Mutants of a minibinder designed against ribosomal protein uL23

The target was the bacterial large ribosomal subunit protein uL23.

Target sequence: MTLEAAEIVLRPVISEKSMDQTQRGKYTFAVHDDANKFQIADAVEELFKVTVLEVNVLTTRPKESRSRRRGATKGRTSPWKKAVVTVGPNDKIEFFEGV

Starting minibinder sequence: SMRLLSLLMQFKFAHIVLRVHYRRLARVKREGGKGAPAHFRKLERLIRATMRRARRLERMTMEVAAEEEDEDTKRMVKAIVKASKAQLQRVINQ

This is the structural model for those sequences.
């Protein structure tokens, strides 16, 4: 089944770091685990009507609690994927409007 | 407050998603409803889930805003929430 743009881009990630990055046109989102950077770029462009220049994807870990002699990789399954999206110089993400 | 900002931005994002889903639903209706019934049901489920999240985010945002000492901040938050809800209603009524 084809994922809707809003199923790919799940929520904004808001922290001091991510908010500082918005000054450079970079916006951080939680994204669907199965989404690749091209799908993420398309979804952001569709939702916010902006031009995406770059997408950087990383995977967060819910909790990696201990070193184990083996089996450590079992605890590495990430529950969610994070994307930092860079937009064009004349674009900004809509949800900052009115603030 | 970073917590208040995070909640408010999540609320605004949920409303963007709601408007996208409602516009799509309206478009499908205008084109004669020839889309698959499963697509209609998926959009309805997405709207329901997102609406629940938006209401929860609204409650949490207003609760955190009520703890703010700065009256201008409280007023701004209330205005943003009110405007977002009004904008959503206009899209629903299309």
């Amino acid at each position: 089944m084809t994922l809707e743009a809003a199923e790919i881009v799940l929520r904004p990630v808001i922290s001091e770091k991510s908010m500082d990055q918005t000054q450079r046109g970079k916006y951080t989102f939680a994204v669907h685990d199965d989404a690749n950077k091209f799908q993420i770029a398309d979804a952001v462009e569709e939702l916010f009507k902006v031009t995406v220049l770059e997408v950087n994807v990383l995977t967060t870990r819910p909790k990696e609690s201990r070193s184990r002699r083996r089996g450590a990789t079992k605890g590495r399954t990430s529950p969610w994927k994070k994307a930092v999206v860079t937009v064009g110089p004349n674009d900004k993400i809509e949800f900052f409007e009115g603030v | 407050s970073m917590r208040l900002l995070s909640l408010l931005m999540q609320f605004k994002f949920a409303h963007i998603v709601l408007r996208v889903h409602y516009r799509r639903l309206a478009r499908v209706k205008r084109e004669g409803g020839k889309g698959a019934p499963a697509h209609f049901r998926k959009l309805e489920r997405l709207i329901r889930a997102t609406m629940r999240r938006a209401r929860r985010l609204e409650r949490m945002t207003m609760e955190v805003a009520a703890e703010e000492e700065d009256e201008d901040t409280k007023r701004m938050v209330k205005a943003i929430v009110k405007a977002s809800k009004a904008q959503l209603q206009r899209v629903i009524n299309q």

All structures and binding outcomes described here were computational predictions, and none was measured.

The M9F mutation probably left the binder holding the target about as tightly as the starting design, according to the prediction. In helix 1 of the binder, M9 lay against a hydrophobic patch formed by target residues I14, M19, F95 and F96. Phenylalanine kept these contacts and also reached target V99. Either large nonpolar side chain appeared to suit the patch, and methionine was retained.

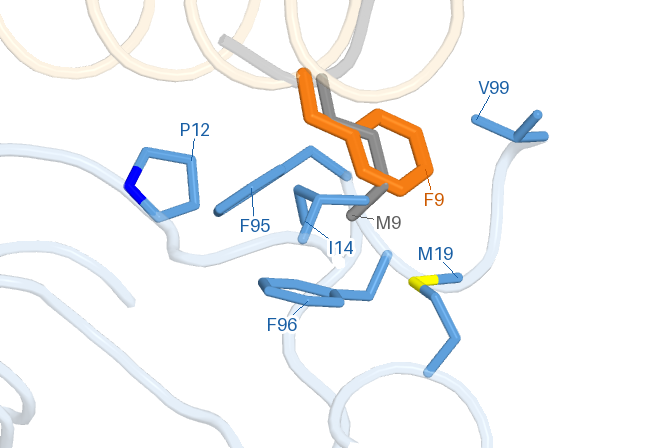
The M9F mutation, with the old side chain in gray, the new one in orange and target residues including I14, M19, F95, F96 and V99 in blue. The close-ups each come from a single predicted structure, whose polar contacts are dashed; the discussion ignores those that don't recur across predictions.

For R53M, the computed consequence was that binding held at about the starting level. Binder R53, in helix 2, only grazed target L10, and methionine made no lasting contact there. Elsewhere, binder L5 gained a contact with target F96 and binder F13 with target L47. These additions brought no evident benefit, and the mutation was not kept.

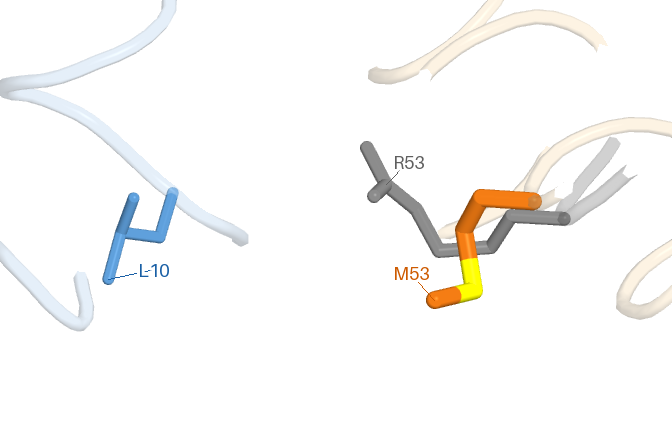
The R53M mutation, shown with target L10.

When F13R was tried, predicted binding dropped sharply. Binder F13, in helix 1, had nestled among target V9, L10, R11, P12 and F48, whereas the arginine mutant could not be placed reliably on the target. A likely reason was that a charged group is costly to bury in a largely nonpolar site suited to an aromatic ring.

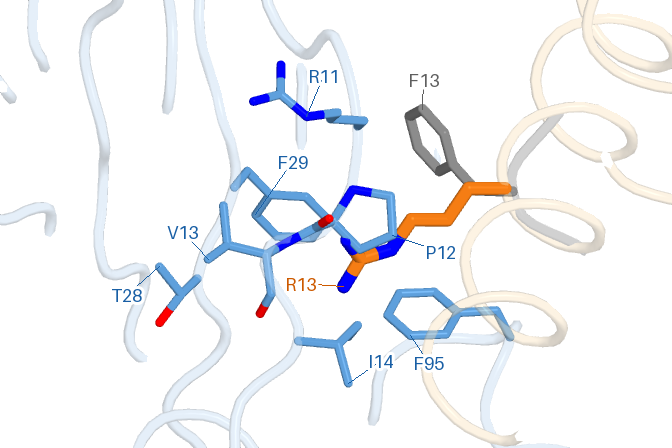
The F13R mutant laid onto the earlier design's pose, with target residues including R11, P12, I14, F29 and F95.

With H39R in place, the binder was expected to bind about as well as the starting design. H39, in binder helix 2, made only a glancing contact with target E4. Although arginine can pair with glutamate, R39 formed no persistent interaction with the target, which was consistent with the unchanged outcome.

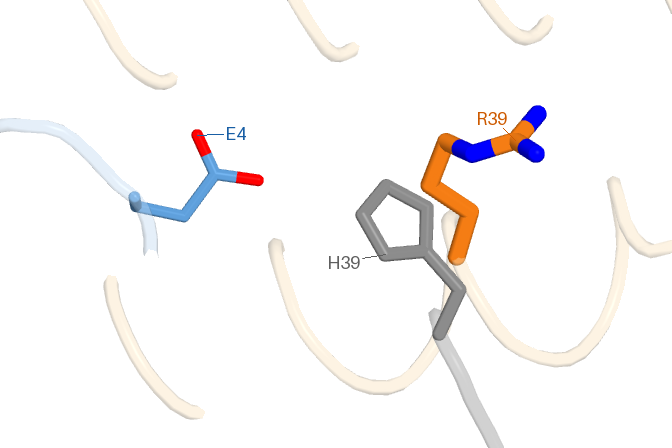
The H39R mutation, shown with target E4.

Bearing the F13P mutation, the binder was predicted to bind far less strongly. The ring that had rested against target V9, L10, R11, P12 and F48 was removed, and no dependable bound arrangement emerged. Proline lacks a backbone amide hydrogen and may have distorted helix 1. Since arginine also fared badly here, however, loss of the ring was the simplest shared explanation.

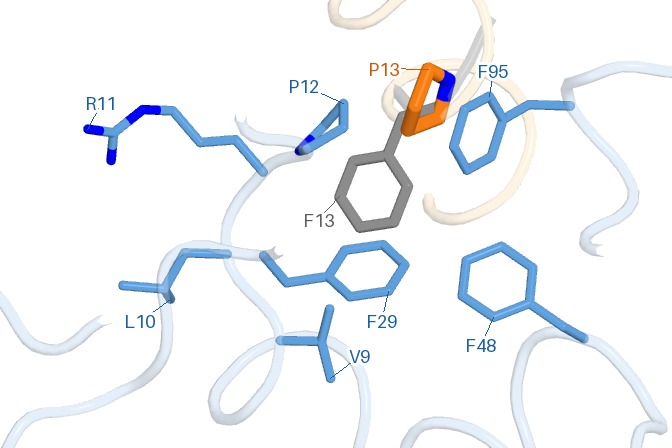
The F13P mutant laid onto the earlier design's pose, with target residues including V9, L10, R11, P12 and F48.

If given the L5Y mutation, the binder was expected to bind about as strongly as before. L5, in binder helix 1, touched target M19. Tyrosine preserved that contact, extended to target I14 and formed a hydrogen bond to the backbone of target F96. The new bond may have done little more than replace one with water, and the starting design remained the best design so far.

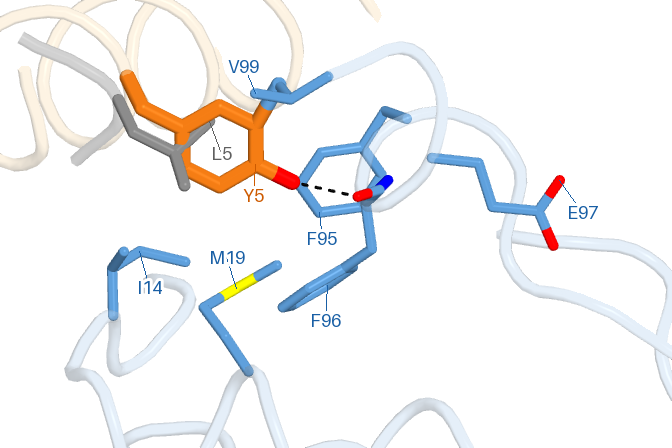
The L5Y mutation, shown with target residues including I14, M19, F95 and F96.

The H21F mutation probably made little difference to how tightly the modelled binder held the target. H21, in binder helix 1, only brushed target A6, while phenylalanine settled against both E4 and A6 of the target. A small alanine and a charged glutamate presumably offered too little nonpolar surface to reward the larger ring.

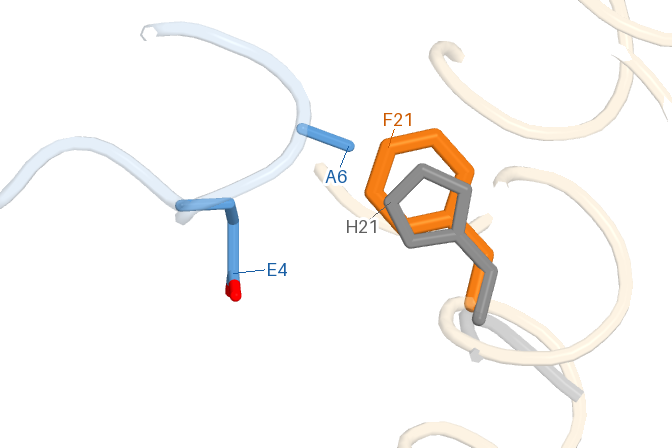
The H21F mutation, shown with target E4 and A6.

In the case of M2Q, computed binding worsened. M2, at the beginning of binder helix 1, lay along target S15 and E16. Glutamine maintained neither contact, and a new one between binder K42 and target E4 did not compensate. The two side chains are similar in length, so the loss may have reflected the polar amide's preference for water over the target surface.

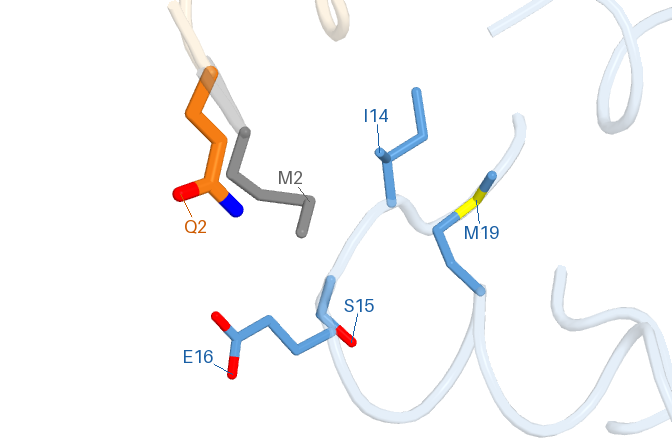
The M2Q mutation, shown with target I14, S15, E16 and M19.

K12L was tried, and predicted binding rose above that of the starting design. K12, in binder helix 1, touched target F95, whereas leucine engaged both F95 and F96. Contacts also appeared between binder Q10 and target P12, binder F13 and target L47, and binder I80, in helix 3, and target F96. Replacing a charge with a compact hydrophobic group probably suited the two aromatic rings and let neighboring residues sit closer. This mutant became the best design so far, and K12L was carried forward.

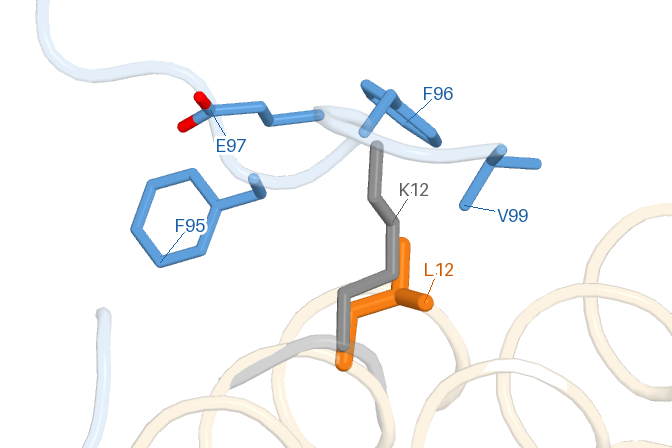
The K12L mutation, shown with target F95, F96, E97 and V99.

With I16L added, the modelled binder plausibly bound about as well as with K12L alone. I16, in binder helix 1, bridged target F48 and F95, but leucine reached only F48. Contacts were also lost between binder L12 and target F95, binder L46 and target E4, and binder I80 and target F96. The contacts did not explain why these losses were tolerated. Isoleucine was retained.

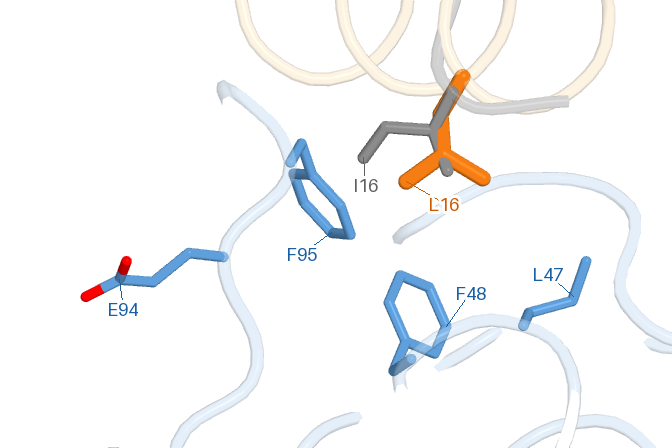
The I16L mutation, shown with target L47, F48, E94 and F95.

Carrying L12Y, the binder was computed to bind far less strongly than the best design so far. Tyrosine still touched target F95 and F96, as leucine had, and binder L8 gained a contact with F96. However, binder F13 and I16 both lost target F95, and binder Q10 lost target P12. The bulky, rigid ring may have kept the rest of helix 1 from seating closely, a problem that the slimmer leucine and lysine would avoid.

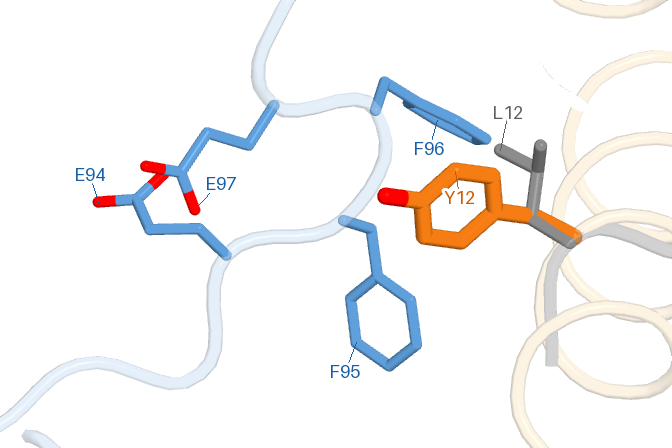
The L12Y mutation, shown with target E94, F95, F96 and E97.

Once altered by S6Y, the binder was expected to bind less strongly than the best design so far. Serine and tyrosine at this helix 1 position both contacted target I14. Binder Q10 gained a hydrogen bond to the backbone of target P12, but binder M2 lost target S15 and binder L5 lost target I14. This suggested that the larger side chain pushed the beginning of the helix away from the target.

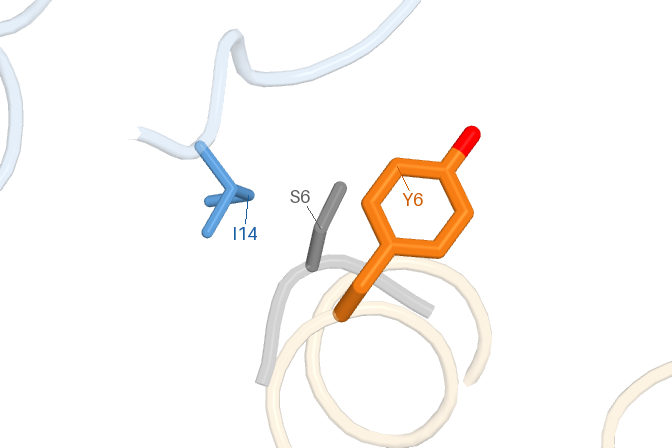
The S6Y mutation, shown with target I14.

R24A probably left the binder attached about as tightly as the best design so far, as judged by the prediction. R24, in binder helix 1, formed salt bridges with target E4 and E46, and alanine was left without a stable partner. The arginine bridges therefore seemed to contribute little overall, perhaps because their attraction was offset by the cost of removing water from the charges.

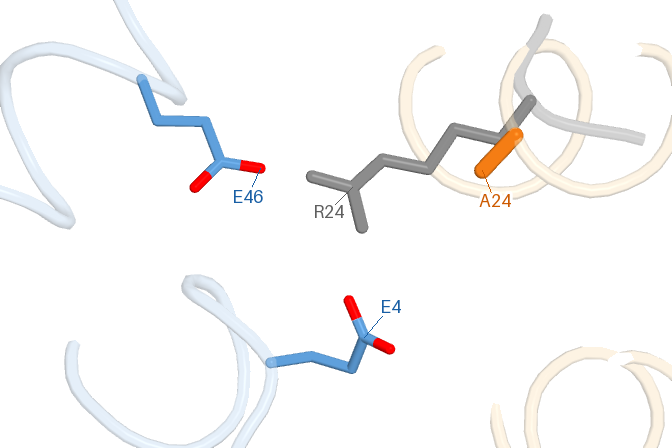
The R24A mutation, shown with target E4 and E46.

For R24K, the predicted consequence was improved binding. Lysine formed salt bridges with target E4 and E46 just as arginine had, so the contacts did not explain the gain. Because alanine had matched arginine, positive charge alone was unlikely to be responsible; the smaller charged group of lysine may have fitted better between the glutamates. The mutant carrying K12L and R24K became the best design so far.

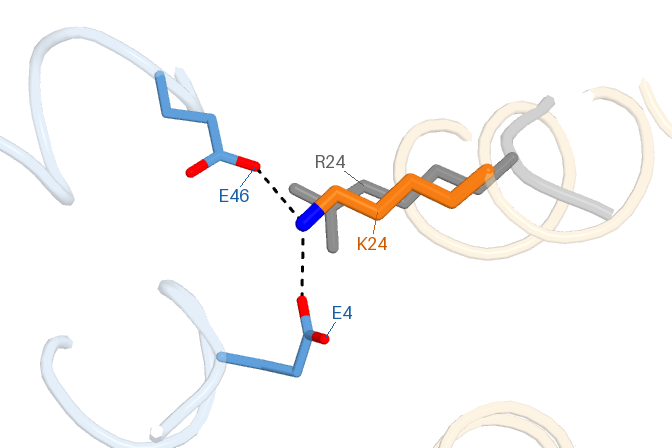
The R24K mutation, shown with target E4 and E46.

When I16R was tried on that design, computed binding held steady. Like isoleucine, arginine lay against target F48, but it gave up target F95 and formed a hydrogen bond to the backbone of target L47. Binder M9 also picked up a contact with target M19. The aliphatic stem of arginine probably stood in for isoleucine while its tip found a polar partner. The mutation was not carried forward.

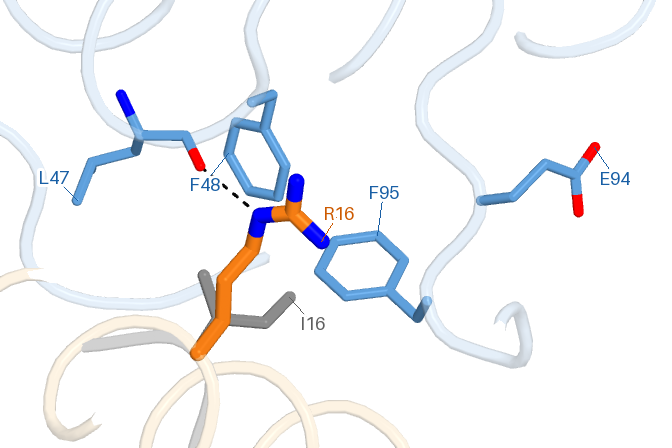
The I16R mutation, shown with target L47, F48, E94 and F95.

With T50W in place, the binder was predicted to bind better than the best design so far. T50, in binder helix 2, had not consistently reached the target. Tryptophan lay against target A6 and L10 and formed a hydrogen bond to the A6 backbone. Binder V20 gained a contact with target E46 and binder H21 with target A5, while target M19 exchanged binder L5 for M9. The indole probably helped by spanning a gap, supplying both nonpolar surface and a hydrogen bond donor. The mutation was kept.

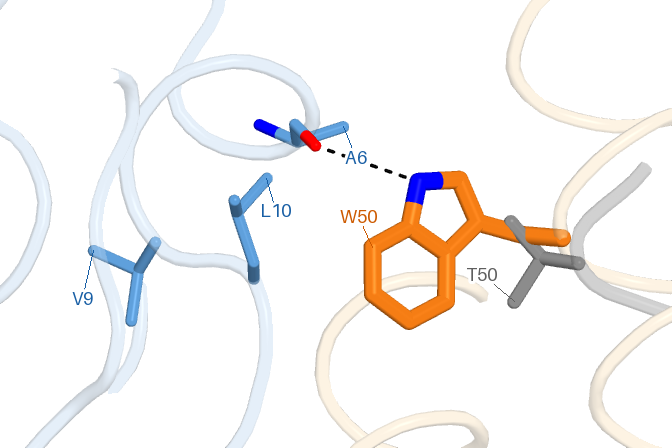
The T50W mutation, shown with target A6, V9 and L10.

The best design overall combined K12L, R24K and T50W. It was predicted to bind far better than the starting design, and its interface was modelled with confidence.

Final minibinder sequence: SMRLLSLLMQFLFAHIVLRVHYRKLARVKREGGKGAPAHFRKLERLIRAWMRRARRLERMTMEVAAEEEDEDTKRMVKAIVKASKAQLQRVINQ

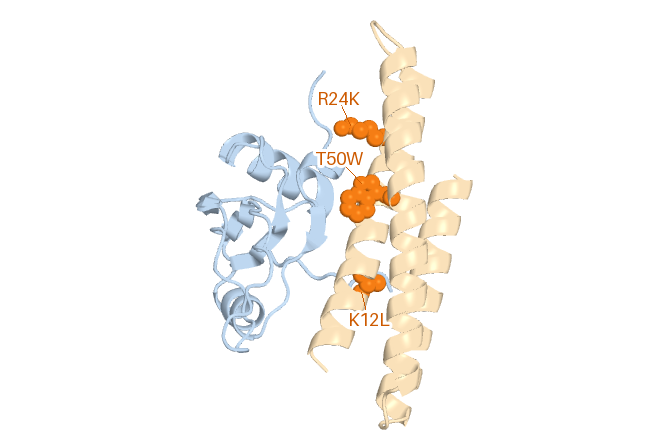
The whole final complex, with the target in pale blue, the binder in pale orange and the side chains that differ from the start as orange spheres.

Taken together, the predictions favored a binder that presented a mostly hydrophobic face of helix 1 to the target. They favored phenylalanine at binder position 13, against target V9 to P12 and F48, and a compact aliphatic leucine at position 12, against target F95 and F96. Methionine or phenylalanine served at binder position 9, while methionine at position 2 and a small serine at position 6 were preferred beside target I14 to E16. Beyond this face, they favored lysine at binder position 24, paired with target E4 and E46, and tryptophan at position 50, reaching from helix 2 to target A6 and L10.

The predictions disfavored arginine or proline at binder position 13, a bulky tyrosine at position 12 or 6, and a polar glutamine at position 2. Binder positions 5, 16, 21, 39 and 53 tolerated the mutations tried without benefit, and added contacts did not by themselves ensure stronger predicted binding.